User: How can a minibinder cover a site where aromatic and aliphatic side chains lie beside acidic groups and exposed loop backbone? The target is the ribosomal silencing factor RsfS from Clostridia.

Target sequence: MDAMKAAKIAQEALEDKLGQDIRVLDLRGLSNIADCFVIASGNNVNHLRGMADEIVRKLTLEDVKLHHSEGYSGATWILLDFGNLLIHLFNKEQRDFYGLDHVWSDAKDVK

Starting binder: DLLEYAEKIKNAKSGKEALILLRKIQKEFTAEEISIEFVEVVQEYIKKLPNNPPLSYLMKRQINSLFKKQ

Computed backbone of the complex, before any changes:
């Protein structure tokens, strides 16, 4: 599946779970790290885990397989790797600290 | 200068600073300009970071996106 289509599905999952400050960054032509990042904020551990679970559930229904994840148990930064799409779910403090939006600020925000 | 960037990464105060430096390197250098010695410096830095699995994973992914086998 095209990364941007998968990112749209992930964005819808995040909206359904009331994810905050959802950003979709198109990295094509800028970096080989991935085709797309999706970045969102959550209020607490259960919120972050719930968002991650819903993303995985919706993408699995579309035959988009989760390749790897990190940080699910600590749930201050959860990274989901779907191959050409990386999902970053942060609590607000960690999002502000790492500023991935800033690190890839030259990427197109697809909203 | 890649050597200058290697020293900056070795002395980075946080993983955040290292992410920013790697992004700058990605923008300033081609894959052919990235030496194996530079890749080794970054890999050693990742090993020394406090336990932060998503950061470590992301940095490894960044390095792999830059790496050219020689």
């Amino acid at each position: 599946m095209d990364a941007m289509k998968a990112a749209k599905i992930a964005q819808e999952a995040l909206e359904d779970k009331l994810g905050q400050d959802i950003r979709v960054l198109d990295l094509r032509g800028l970096s080989n790290i991935a085709d797309c990042f999706v970045i969102a904020s959550g209020n607490n551990v259960n919120h972050l885990r719930g968002m991650a679970d819903e993303i995985v559930r919706k993408l699995t229904l579309e035959d988009v397989k989760l390749h790897h994840s990190e940080g699910y148990s600590g749930a201050t930064w959860i990274l989901l790797d779907f191959g050409n799409l990386l999902i970053h779910l942060f609590n607000k403090e960690q999002r502000d600290f790492y500023g991935l939006d800033h690190v890839w600020s030259d990427a197109k925000d697809v909203k | 200068d890649l050597l200058e960037y290697a020293e900056k990464i070795k002395n980075a105060k946080s993983g955040k600073e290292a992410l920013i430096l790697l992004r700058k390197i990605q923008k300033e250098f081609t894959a052919e300009e990235i030496s194996i010695e530079f890749v080794e410096v970054v890999q050693e830095y990742i090993k020394k970071l406090p336990n932060n699995p998503p950061l470590s994973y992301l940095m490894k992914r960044q390095i792999n996106s830059l790496f050219k086998k020689q």

Reply: It has to bury the greasy surface while giving the polar groups partners. Here binder helices 2 and 4 make most of the contacts. Every complex is a computed model, and every outcome is predicted from it rather than measured. Each trial alters the best design so far, the template.

User: What does P53K do? In helix 4, P53 rests against target E70.

Reply: It scores level with the template, which stays. Lysine also touches target E70, but no salt bridge appears despite the opposite charges.

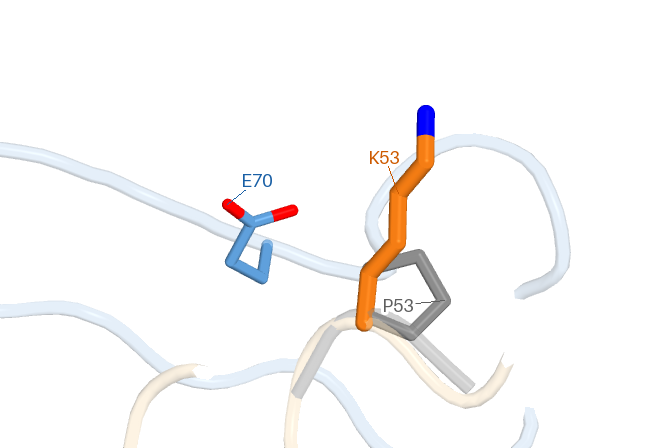
P53K beside target E70, with the old side chain gray, the new one orange and target residues blue. Here and below, any dashes link polar atoms that lie close in one sampled model; the discussion ignores those that don't recur across predictions.

User: And S35T/S65A? Loop residue S35 has no lasting target contact, while S65 in helix 4 meets target N32 and I33.

Reply: The pair is predicted to bind more tightly and becomes the template. T35 stays off the target, and A65 keeps serine's partners. Alanine may suit the helix and the nearby isoleucine better, but neither change is isolated.

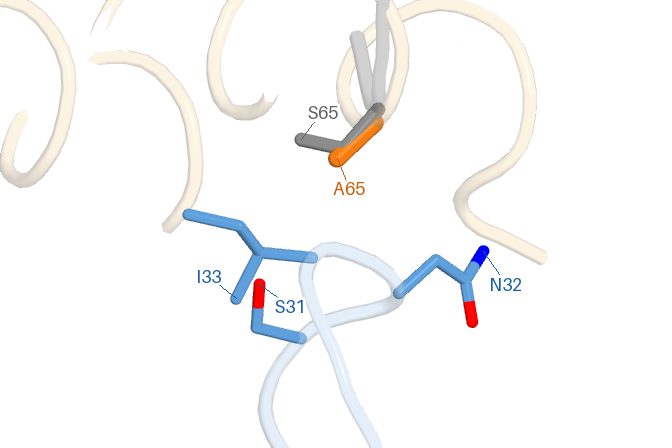
S65A with target S31, N32 and I33.

User: What about L19H/Q70M? L19 in helix 2 grazes target L100 and V103, and terminal Q70 grazes target N32.

Reply: Predicted binding is about the same, so neither is kept. H19 lies against target L100 and V103 and hydrogen-bonds to W104, and M70 settles on target N32. Binder L58 trades target L100 for I33. The added contacts bring no evident benefit.

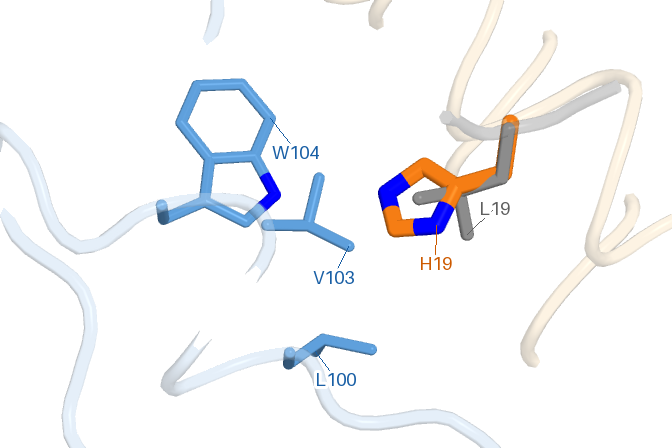
L19H with target L100, V103 and W104.

User: How does R23M/L58Q fare? R23 in helix 2 touches target V103 and W104 and pairs with D106. L58 in helix 4 contacts target W77, H88 and L100.

Reply: It scores below the template. M23 touches target L100, V103 and W104 but forfeits the salt bridge, and Q58 keeps only target W77. Either the lost charge or an amide in greasy surroundings could be responsible.

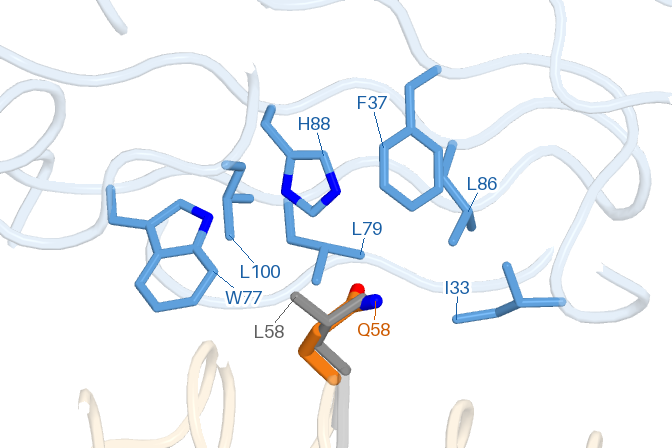
L58Q among target residues including W77, H88 and L100.

User: And K68S? This loop lysine leans on target N32 and hydrogen-bonds to it through its own backbone.

Reply: The result is a tie, leaving the template unchanged. S68 still touches target N32 without the hydrogen bond, which suggests that bond matters little here.

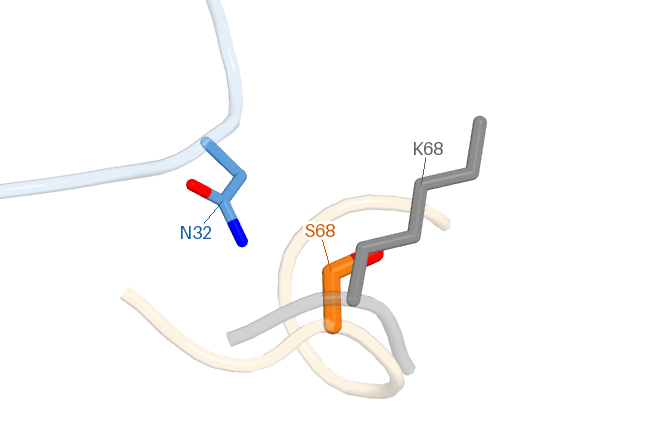
K68S beside target N32.

User: What of Y57V/A65L? Y57 in helix 4 spans target H68, E70, L79 and D81, hydrogen-bonding to the last. A65 meets target N32 and I33.

Reply: This design is predicted to bind far more weakly. V57 reaches only target E70 and L79, while L65 keeps alanine's partners. Losing the ring and hydroxyl is a plausible cause, though leucine's bulk may contribute.

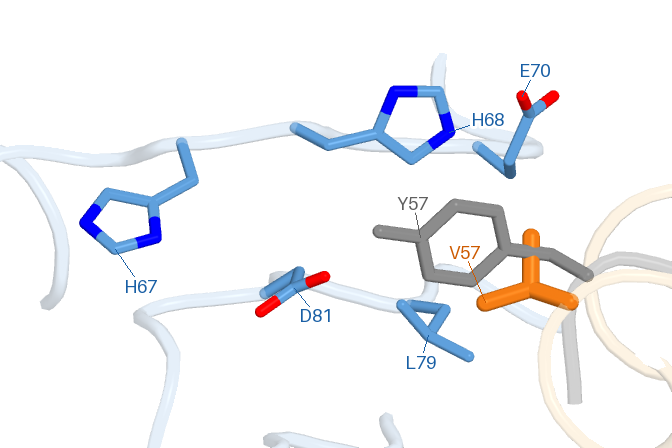
Y57V with target H68, E70, L79 and D81.

User: And Q26E? In helix 2, Q26 touches target S31 and hydrogen-bonds to the backbone of target L30.

Reply: It scores above the template and replaces it. E26 exchanges the old bond for hydrogen bonds to target S31 and the N32 backbone, and binder L58 gains target I33. A carboxylate, being a strong acceptor, probably suits this loop's donors better.

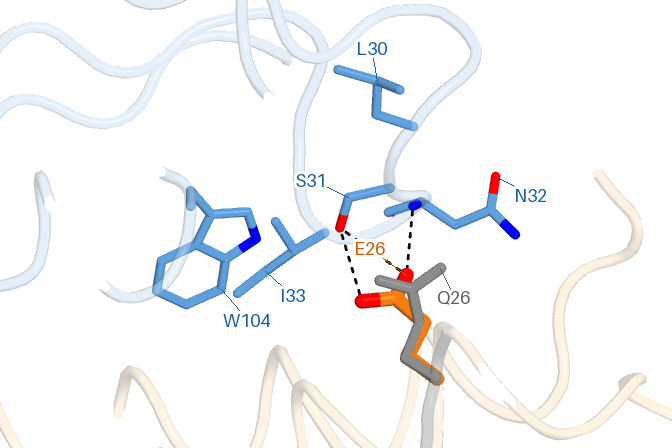
Q26E beside target L30, S31 and N32.

User: What happens with L55M/K68S? L55 in helix 4 sits against target W77 and Y98, and K68 holds target N32.

Reply: Predicted binding weakens. M55 keeps both aromatic partners, S68 only brushes target N32, and binder L19 loses its target contacts. Since K68S is neutral on the earlier template, the more flexible methionine is the likelier cause.

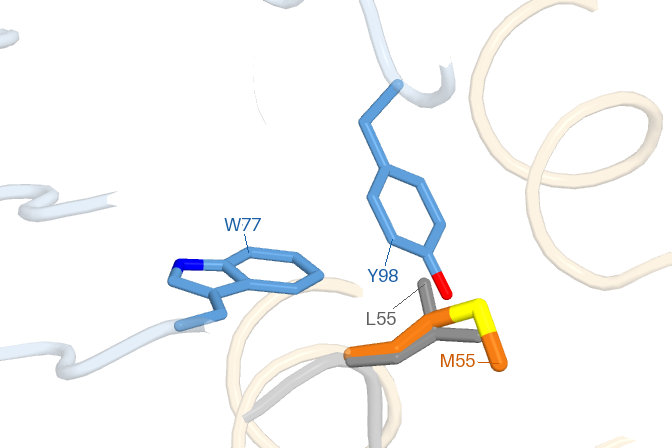
L55M with target W77 and Y98.

User: And L19F/I36E? L19 now contacts target L100, V103 and W104, while I36 in helix 3 has no stable target partner.

Reply: The pair scores below the template. F19 misses target V103, E36 stays off the interface, and binder K68 lets go of target N32. The ring may fit poorly, but this trial cannot separate the changes.

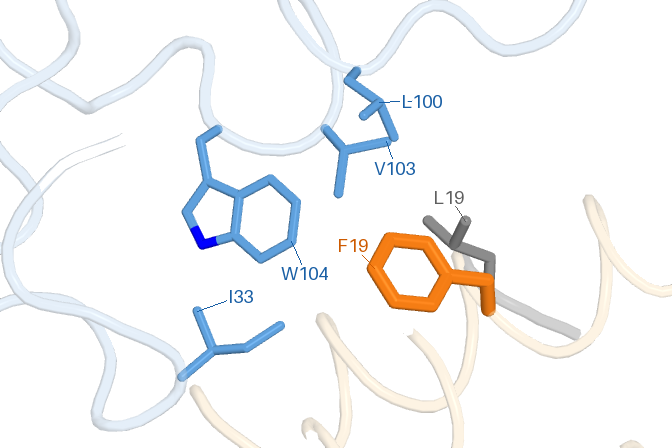
L19F with target I33, L100, V103 and W104.

User: What about L19F alone, replacing the leucine on those same three target residues?

Reply: It too is predicted to bind more weakly. F19 retains only target W104, while binder L55 loses target Y98 and binder K68 loses target N32. The larger side chain seems to disturb how the binder sits.

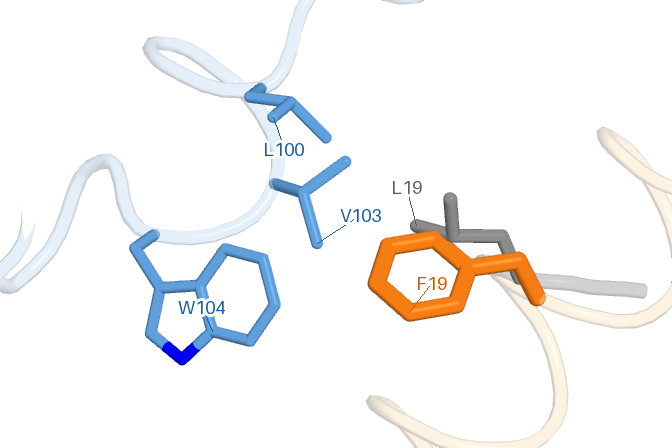
L19F beside target L100, V103 and W104.

User: How about K16S/E26A? K16 in helix 2 lies along target F97 and Y98, bonding to the F97 backbone. E26 bonds to target S31 and N32.

Reply: That scores below the template. S16 bonds to the backbone of target Y98 instead, and A26 leaves the loop. Either change may outweigh a salt bridge gained between binder K27 and target D106.

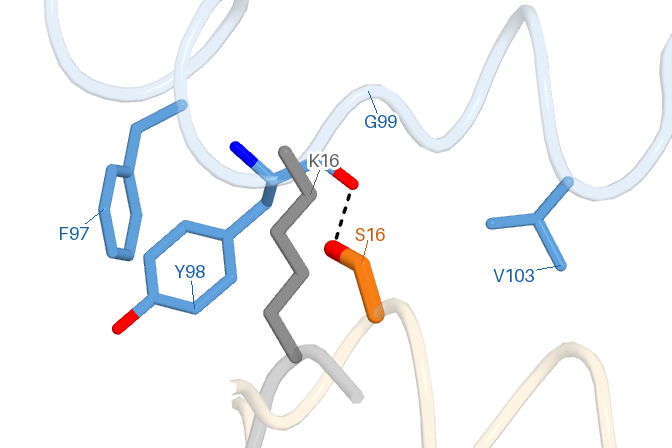
K16S near target F97 and Y98.

User: And L19F/K69N? L19 covers target L100, V103 and W104, and loop residue K69 skims target N32.

Reply: Weaker binding is predicted. F19 misses target V103, and neither K68 nor N69 holds target N32. Given its effect alone, phenylalanine is probably explanation enough.

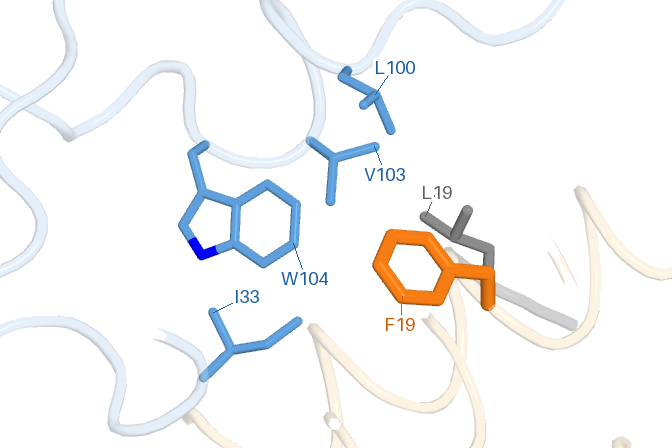
L19F amid target I33, L100, V103 and W104.

User: What does K16I/P54W do? K16 engages target F97 and Y98, and P54, early in helix 4, nestles against target E70, G71 and W77.

Reply: It scores below the template. W54 keeps proline's partners and bonds to the backbone of target W77, but binder P53 and Y57 lose target E70. I16 only grazes the target. Crowding by tryptophan or loss of lysine's hydrogen bond could explain it.

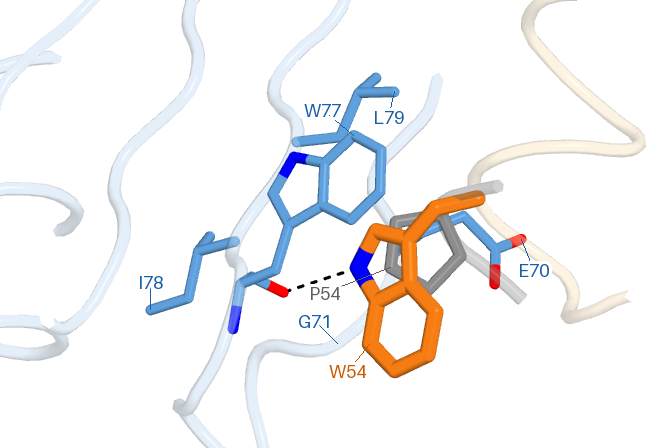
P54W with target E70, G71 and W77.

User: And E26L/A65M? E26 bonds to target S31 and N32, and A65 touches target N32 and I33.

Reply: This pair scores far below the template. L26 loses the loop, M65 gains no new partner, and binder L19 disengages. Leucine cannot replace the carboxylate's hydrogen bonds, and methionine may crowd the same loop.

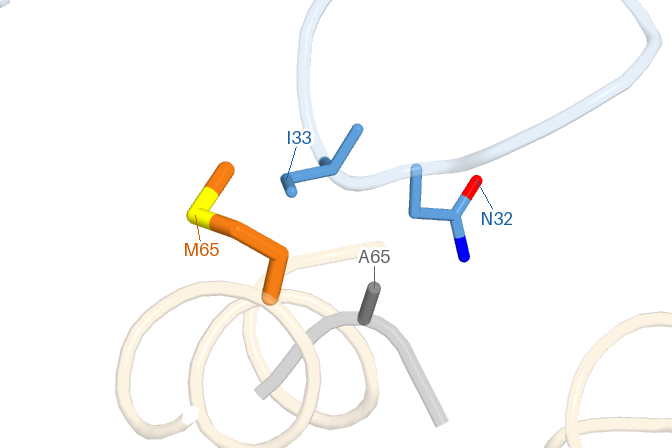
A65M beside target N32 and I33.

User: What about K16N/L58E? K16 contacts target F97 and Y98, and L58 sits among target I33, W77, H88 and L100.

Reply: Binding is predicted to be much weaker. N16 keeps only target Y98, E58 makes merely glancing contacts, and binder L19 loses its partners. Placing a charge in a hydrophobic hollow is probably costly, though K16N may share the blame.

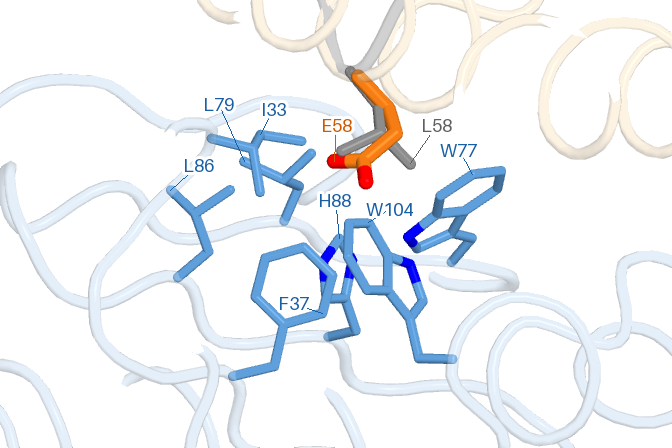
L58E among target I33, F37, W77, L79, L86, H88 and W104.

User: And K69N alone, where lysine skims target N32?

Reply: It scores about even, and the template stays. N69 touches target N32 just as lightly, so this position seems peripheral.

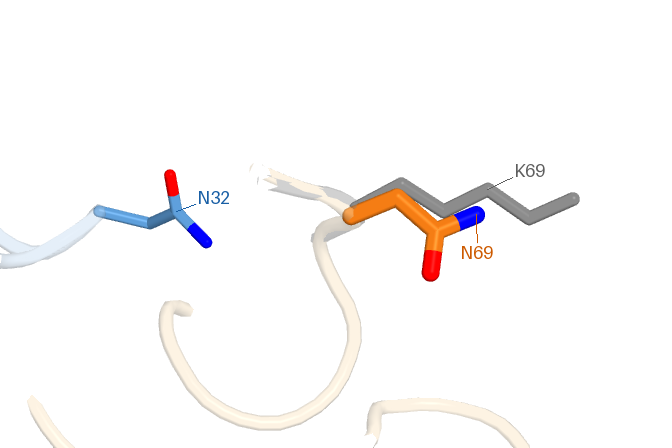
K69N beside target N32.

User: How does E26R/L55Y fare? E26 bonds to target S31 and N32, and L55 contacts target W77 and Y98.

Reply: It is predicted to bind far more weakly. R26 just brushes target N32, Y55 keeps leucine's partners, and binder K16 loses target F97. Arginine offers donors where the loop apparently prefers acceptors, and tyrosine's bulk may shift its neighbors.

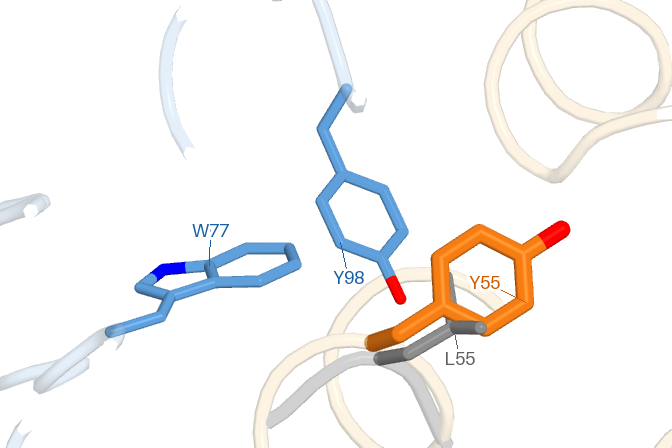
L55Y with target W77 and Y98.

User: Which design is best overall?

Reply: The one carrying Q26E/S35T/S65A, which scores far above the start and has a confidently predicted interface.

Its sequence: DLLEYAEKIKNAKSGKEALILLRKIEKEFTAEEITIEFVEVVQEYIKKLPNNPPLSYLMKRQINALFKKQ

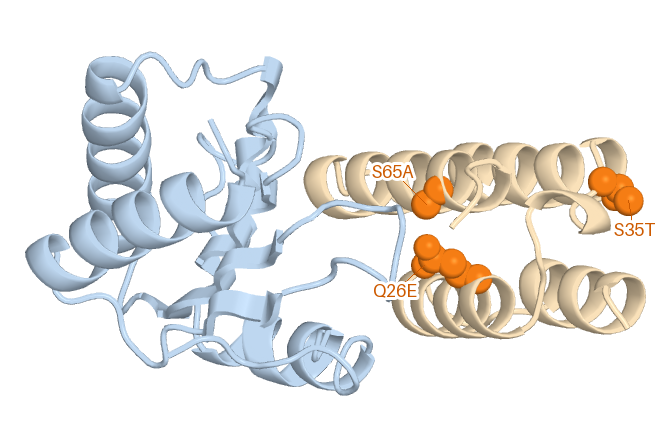
The final complex, with the target pale blue, the binder pale orange and side chains that differ from the start as orange spheres.

User: What does this target want from a binder?

Reply: The predictions favor moderately sized hydrophobic side chains bordered by specific polar contacts. Single changes give the clearest evidence: glutamate over glutamine at binder position 26, facing target S31 and N32, and leucine over phenylalanine at 19, where histidine appears tolerated.

Paired changes suggest keeping binder L55 and L58 on the hydrophobic surface around target W77, a compact proline at 54 and a small alanine at 65. They also support binder K16, R23 and Y57 as polar partners for the target's F97 backbone, D106 and D81, respectively. Binder R61 forms a modeled salt bridge with target D81, but no trial tests it.

The predictions disfavor designs with polar or charged residues at 58, no acceptor at 26, or added bulk at 54, 55 or 65, although each comes with another change. The substitutions tried alone at 53, 68 and 69 make little difference.